The target is a DUF1795 domain-containing protein from Actinomycetes, represented by this sequence: MSESFVLQSGSGSRWVLYPPQDPYGDGYVLALPTELHGDGMTATAVVEIDGIFVNPQTVRLSEFFTRLAAGWRGWDGVRHWTSARGQLTIEATHDGFGRVSLAVTLRAAEIAPSFAPWSATLLFGVEADRELGPLALRLSQFLETEP

The starting design is an 80-residue minibinder: GKLEIIEYQVNKIDGVNARILKDEDGEEYLEIIVNGEEPDLEVYVSDDSIDVSYPDEEKEPTETTKKVKRYAQYLFDQMQ

The predicted pose of the binder on its target:
């Protein structure tokens, strides 16, 4: 078993990442095995996470979390990140009182335009000041591991 | 078909414009333009293979173009 990244909620829900895969050996495609575990539900998918698959205004997953941590004092509205084909999305909301809610959604690959046969969303709460920075660092270190 | 799925997915990438055309023999292929006005890639598929090529052999492909080429190959492989 390879090492994994895990974010766990107080209710026991988990967002799990396994080491990125580089199926062509040249770094142009990185595939990230991803799981969500909730009460009575497990969702799994392999998600494209890097490079060209996002436009120049979209950042890498690790950078998204680094930017969230930098904004620990608060922000208005929802900050969002999406993977290349929309199979993994993160929506982050700050309550103005030091708590961040992360809505993590995993979706099946689209089998037709705008049609994915399933999706699952779990919510994770983190302390903005104390937990968000360490979370971002841990995620960055995990995603920089060679496949 | 497979070519239409590849067309759909690569068009989601910022700066990428792809469309299905027919060559002189009537075969469908995908023309891909990356941040410009001239074709950067051409894609042909069959039931069991994909061919992604650079139509202008004298032009050095950009990093973005190389990534789009690899992505088209990846999409095809996932449909196998």
């Amino acid at each position: 078993m390879s090492e994994s990244f895990v974010l766990q909620s107080g209710s026991g829900s988990r967002w799990v990442l396994y080491p990125p895969q580089d199926p062509y050996g040249d770094g142009y495609v990185l595939a990230l095995p991803t799981e969500l575990h909730g009460d009575g539900m497990t969702a799994t998918a392999v998600v494209e996470i890097d490079g060209i698959f996002v436009n120049p205004q979209t950042v890498r997953l690790s950078e998204f979390f680094t930017r969230l941590a930098a904004g620990w004092r608060g922000w208005d509205g929802v900050r969002h990140w999406t993977s290349a084909r929309g199979q993994l999305t993160i929506e982050a909301t700050h309550d103005g009182f030091g708590r961040v809610s992360l809505a993590v959604t995993l979706r099946a690959a689209e089998i037709a335009p705008s049609f994915a046969p399933w999706s699952a969303t779990l919510l994770f709460g983190v302390e903005a000041d104390r937990e968000l920075g360490p979370l971002a660092l841990r995620l960055s270190q995990f995603l920089e591991t060679e496949p | 078909g497979k070519l239409e799925i590849i067309e759909y997915q690569v068009n989601k990438i910022d700066g990428v414009n792809a469309r299905i055309l027919k060559d002189e023999d009537g075969e469908e292929y995908l023309e891909i333009i990356v941040n410009g006005e001239e074709p950067d890639l051409e894609v042909y598929v069959s039931d069991d293979s994909i061919d992604v090529s650079y139509p202008d052999e004298e032009k050095e492909p950009t990093e973005t173009t190389k990534k789009v080429k690899r992505y088209a190959q990846y999409l095809f492989d996932q449909m196998q």

The site on the target combines strand residues, the hydrophobic V29, A31 and V46 and the acidic E48 and D50, with several loops. These loops supply aromatic rings (Y24, Y28), charges (D26, R85, E110) and aliphatic side chains (I52, V54, I111). All structures, and all gains, losses and neutral effects, are computational estimates rather than measurements. Each trial makes its changes to the template, the best binder so far. The first template has no reliably modelled position on the target, so its residues cannot be assigned contacts.

Trial 1 makes Y8H+Y71K+Q73K, shrinking a ring in the binder's first helix and adding two lysines to its second. Against the template, these changes are predicted to give a poorer binder. The variant also lacks a dependable placement, leaving the cause unknown.

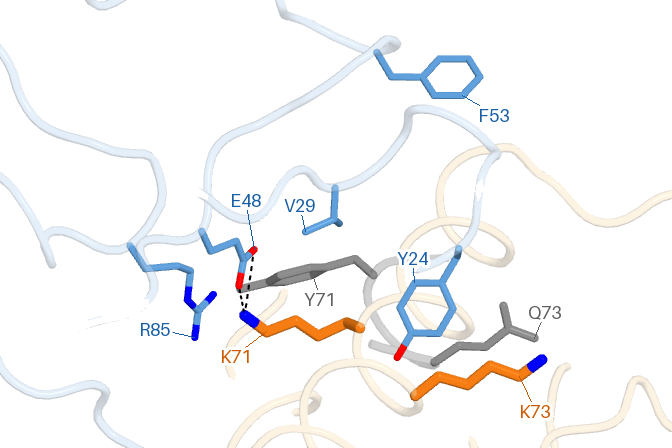
Y71K+Q73K is shown with target Y24, E48 and R85, with old side chains gray, new ones orange and target residues blue. Here and below, any dashes link polar atoms that lie close in one sampled model; the discussion ignores those that don't recur across predictions.

Trial 2, Y8H+K67Q+Q73K, pairs the same histidine with a positive charge moved along the second helix. There is reason to expect weaker binding. No trustworthy interface emerges to explain it.

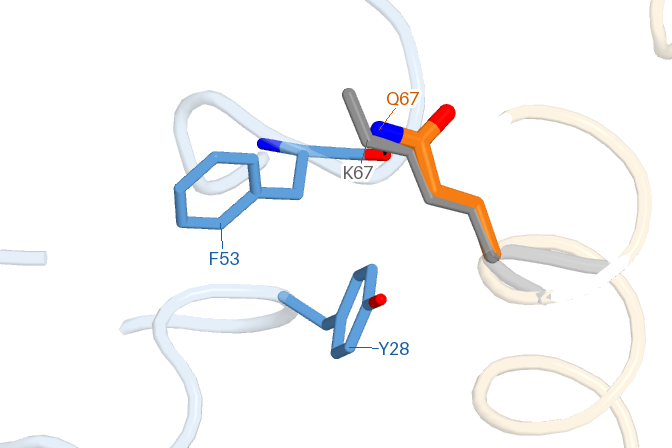
K67Q is shown with target Y28 and F53.

Trial 3, Y8H+R70T+Y74M, combines the histidine with the removal of a charge and a ring from the second helix. This variant is modelled to bind less tightly than the template. Its contacts remain undefined.

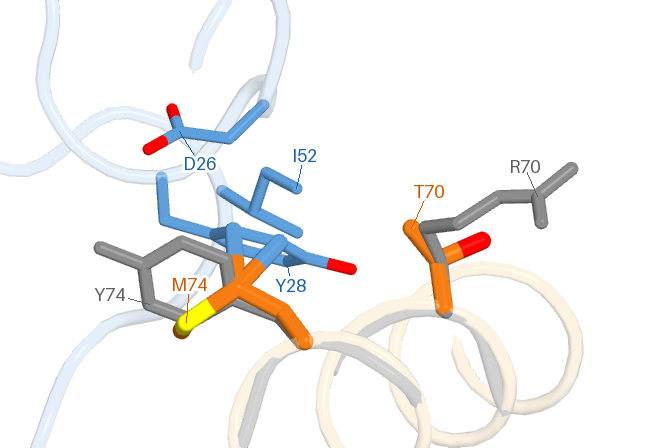
R70T+Y74M is shown with target D26, Y28 and I52.

Trial 4, Y71F+D77G, takes a hydroxyl and an acidic side chain from the second helix. The computed effect on binding is destabilizing. Glycine may weaken the helix, but there are no reliable contacts to interpret.

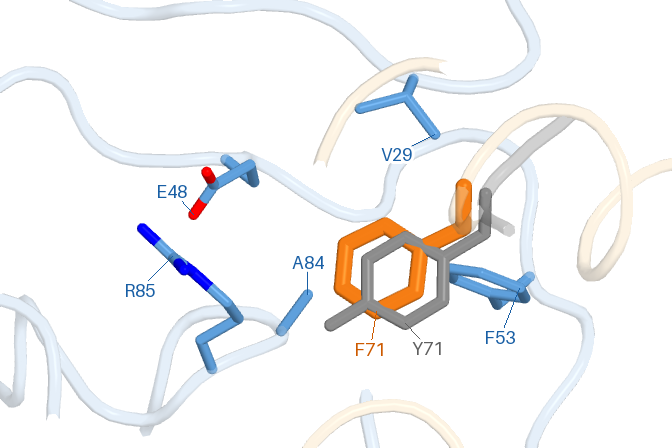
Y71F is shown with target V29, E48 and R85.

Trial 5, I5T+Y8H, makes the first helix more polar. Introducing the pair is expected to leave binding about the same. The binder's placement is still uncertain, and the template is retained.

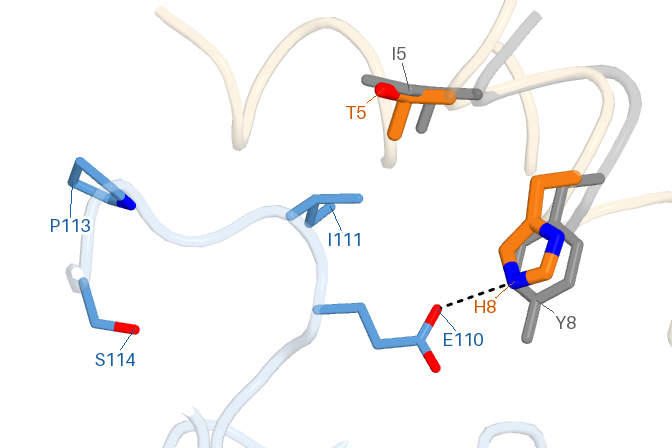
I5T+Y8H is shown with target E110, I111 and P113.

Trial 6, Q9A+E63D+R70K, trims a glutamine in the first helix and shortens two residues in the second while preserving their charges. The predicted result is a poorer binder, with no settled interface to suggest why.

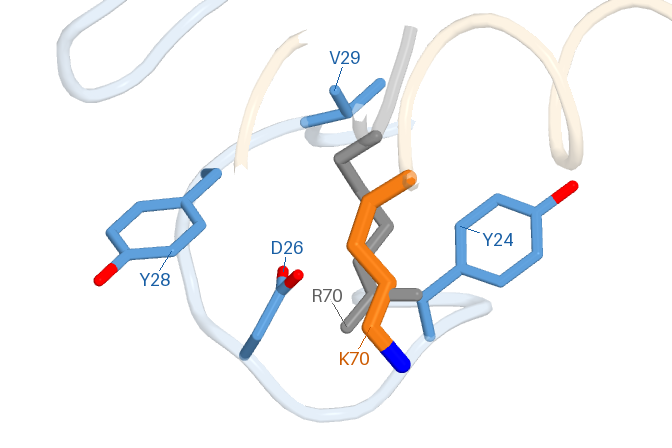
R70K is shown with target Y24, D26 and Y28.

Trial 7, Q9V+K66L+Y74N, adds an aliphatic residue to each helix and replaces a ring in the second with a small amide. Weaker binding is expected. The model again offers no structural explanation.

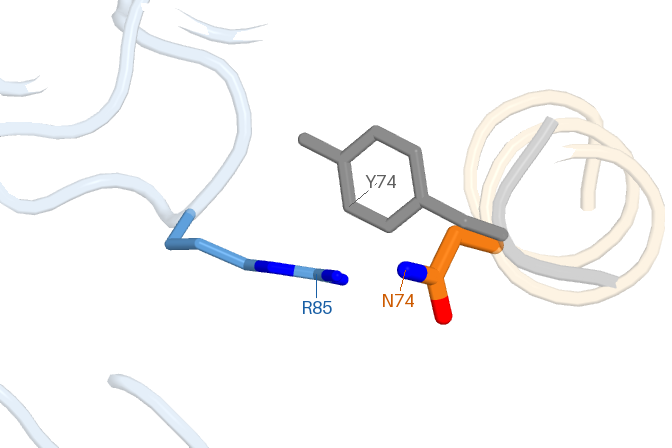
Y74N is shown with target R85.

Trial 8, K66L+K67H+Y74M, replaces two lysines and a tyrosine in the second helix. The variant is predicted to bind less tightly than the template. Where it would sit on the target is unresolved.

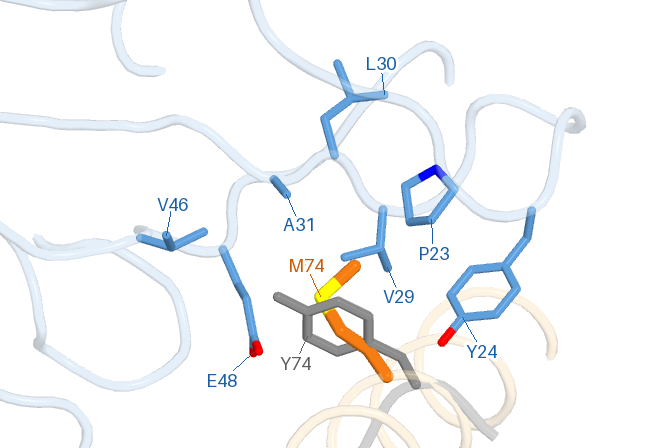
Y74M is shown with target P23, Y24, V29 and A31.

Trial 9, Y8H+R70S+Y71K, joins the first-helix histidine to a serine and a lysine at adjacent positions of the second helix. The computed effect on binding is strongly stabilizing, and the variant becomes the template. The binder now has a well-defined placement: S70 hydrogen-bonds to target D26, and K71 packs against and forms a salt bridge with target E48, despite the like charge of target R85 nearby. Binder H8 makes no consistent contact. Pairing with the two acids plausibly anchors the helix, but no single change can be credited, and Y8H+Y71K lost ground in trial 1 alongside Q73K.

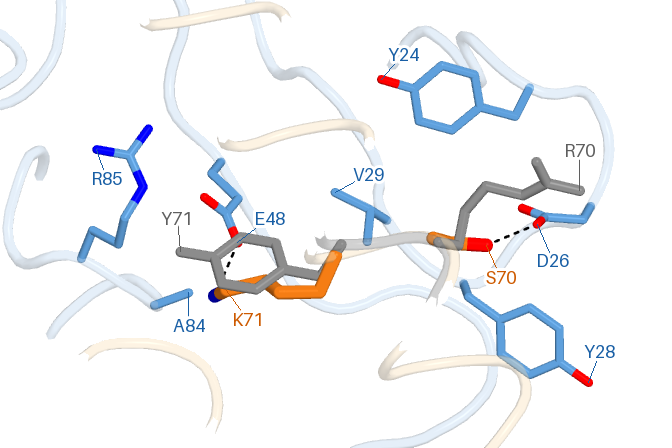
R70S+Y71K is shown with target D26, E48 and R85.

Trial 10 makes I13L+S70I+L75Q. In the template, loop residue I13 grazes target N55, while on the second helix S70 bonds to target D26 and L75 rests against target R85 and I111. Introducing these changes is predicted to lower binding sharply. The defined placement is lost, perhaps because an isoleucine side chain cannot hydrogen-bond and glutamine is a poor substitute in nonpolar packing.

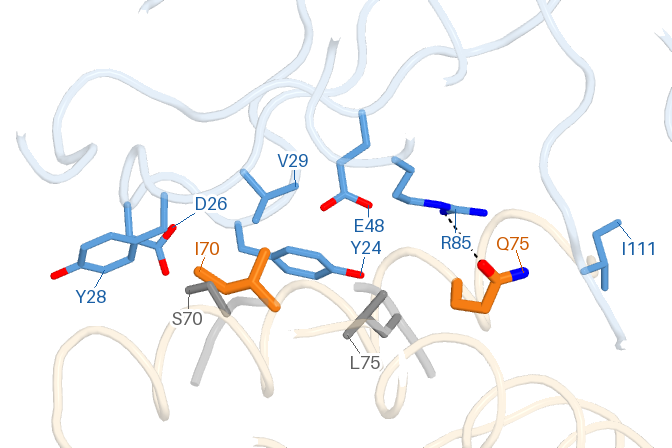
S70I+L75Q is shown with target D26, R85 and I111.

Trial 11, K67Q+S70R, alters a second-helix lysine that lies against target Y28 and pairs with target D50, and restores arginine in place of the serine bonded to target D26. Against the template, this is predicted to give a better binder, and both changes are carried forward. Q67 still touches target Y28 and hydrogen-bonds to the target backbone at Y28 and I52. R70 forms a salt bridge with target D26 and lies along target Y24, Y28 and V29. Binder K71 gains target V29 and a salt bridge to target D50, while binder Q9 loses target R85. The likely benefit is shared: arginine covers more surface than serine, and glutamine engages the backbone while leaving the acid to K71.

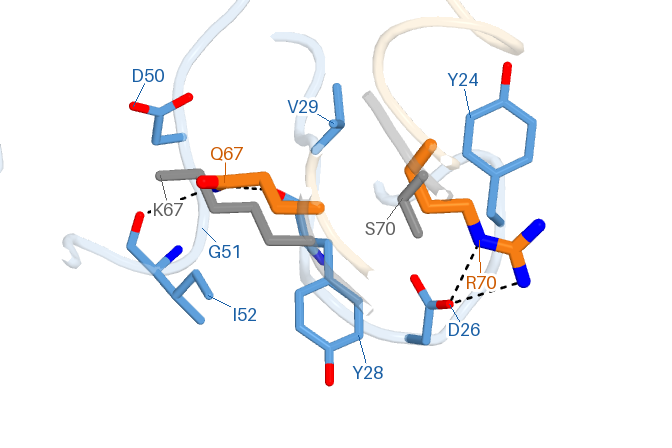
K67Q+S70R is shown with target Y24, D26, Y28, D50 and I52.

Trial 12 makes K71Y+Y74V in the second helix. K71 bridges target E48 and D50 and touches V29, while Y74 covers target P23, Y24, V29, A31 and E48, with a backbone hydrogen bond to Y24. There is reason to expect much weaker binding. The binder can no longer be placed reliably, probably because tyrosine cannot form the salt bridges and valine is too small to span the patch.

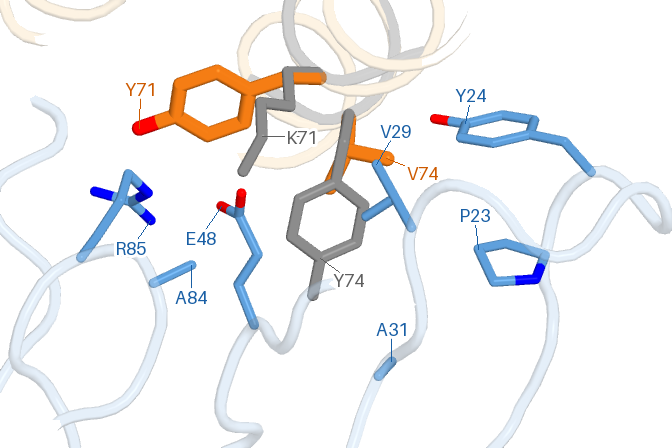
K71Y+Y74V is shown with target Y24, V29, A31 and E48.

Trial 13, R70S+Y74M, replaces the arginine paired with target D26 and that same broadly packed tyrosine. The variant is modelled to bind far less tightly than the template, and it has no clear interface. Serine at position 70 supported a defined complex in trial 9, so suspicion falls on the missing ring, though the changes are not separated here.

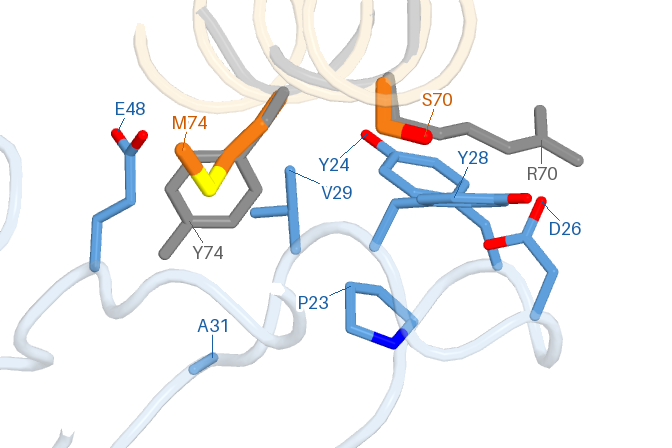
R70S+Y74M is shown with target P23, Y24, D26 and V29.

Trial 14, Q67K+Q73E, charges two glutamines of the second helix. Q67 bonds to the target backbone at Y28 and I52, and Q73 meets target Y24 through packing and a backbone hydrogen bond. The computed effect on binding is strongly destabilizing. K67 regains its salt bridge to target D50 and E73 still touches target Y24, but those hydrogen bonds disappear. Binder K71 loses target D50, and both R70 and K71 lose target V29, although H8 gains target P113. The two lysines may compete for one acid, and glutamate may be unwelcome near an already acidic site.

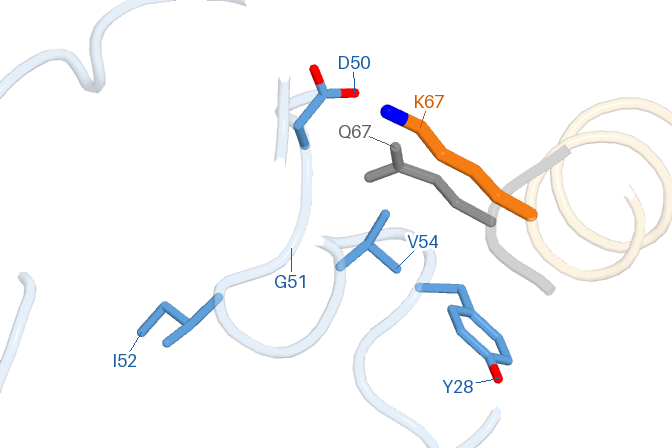
Q67K is shown with target Y28, D50 and I52.

Trial 15 makes I5H+D14L+M79Y. Binder I5 and M79, one on each helix, both rest on target I111, and loop residue D14 only brushes target N55. Introducing these changes is expected to lower binding greatly. No dependable complex remains, possibly because rigid, more polar rings fit poorly around the target isoleucine.

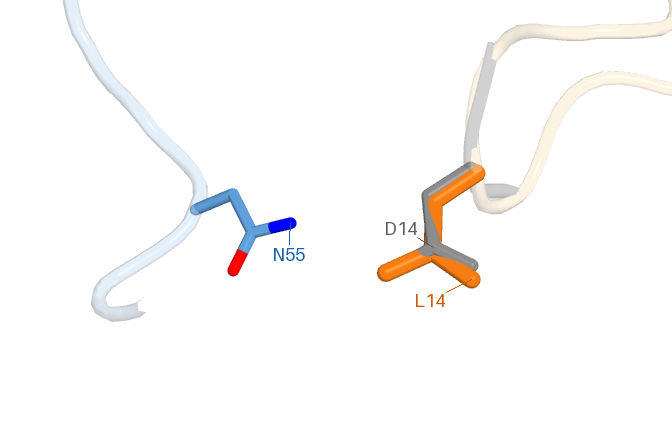
D14L is shown with target N55.

Trial 16, E63Y+Q67L+Y74V, runs along the second helix. E63 and Q67 both pack against and hydrogen-bond to target Y28, and Y74 covers the patch around target V29. The predicted result is a far poorer binder, whose placement becomes uncertain. Leucine cannot reproduce the amide's hydrogen bonds, nor valine the ring's reach, and either loss could contribute.

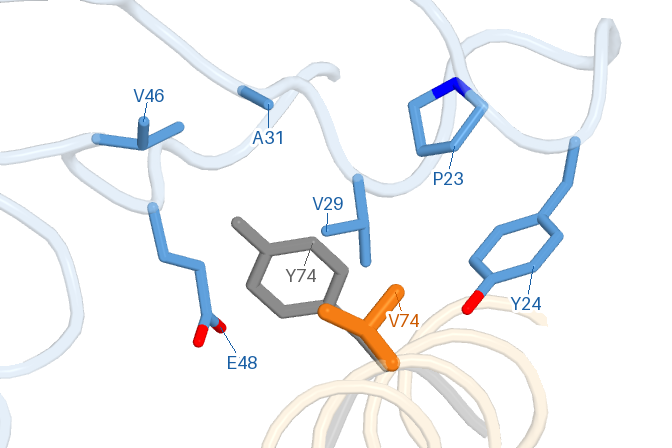
Y74V is shown with target P23, Y24, V29 and A31.

Trial 17, Q67V+R70V, replaces the glutamine bonded to the target backbone and the arginine paired with target D26. There is reason to expect far weaker binding. The binder shifts: V67 scarcely reaches target Y28, V70 retains only packing against target Y28 and V29, and binder E63 and M79 lose their packing on target Y28 and I111, respectively. Short nonpolar side chains seem unable to hold the helix in position here.

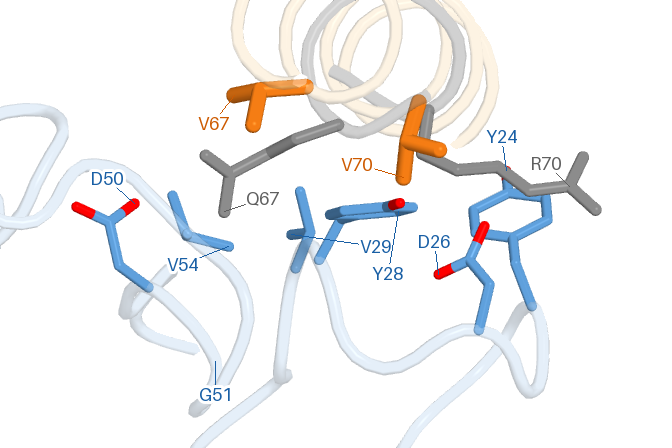
Q67V+R70V is shown with target D26, Y28 and V29.

The best design overall is that of trial 11, predicted to bind far better than the start. Because position 70 has returned to arginine, its net changes are Y8H+K67Q+Y71K.

Its sequence is: GKLEIIEHQVNKIDGVNARILKDEDGEEYLEIIVNGEEPDLEVYVSDDSIDVSYPDEEKEPTETTKQVKRKAQYLFDQMQ

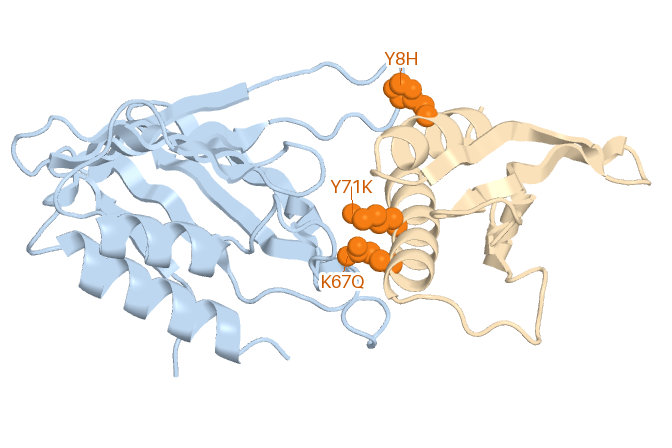
The final complex is shown with the target pale blue, the binder pale orange and the side chains that differ from the start as orange spheres.

For this target, the predictions favor an interface carried by binder positions 67, 70, 71 and 74 on one face of the second helix. They favor a neutral amide at 67 for the target backbone at Y28 and I52, arginine at 70 for target D26 and its neighboring tyrosines, lysine at 71 for target E48 and D50, and tyrosine at 74 over target P23, Y24, V29 and A31. Around this core, binder E63 hydrogen-bonds to target Y28, Q73 and D77 engage target Y24, and K12 pairs with target E110. Nonpolar side chains at 5 and 79 meet target I111, and L75 meets target R85.

Since every trial combines changes, what to avoid is inferred from groups. The predictions disfavor combinations that remove the ring at 74, put aliphatic residues at 67 or 70, remove the charge at 71, add a charge at 73, or make the packing residues at 5, 75 and 79 more polar once the interface has formed.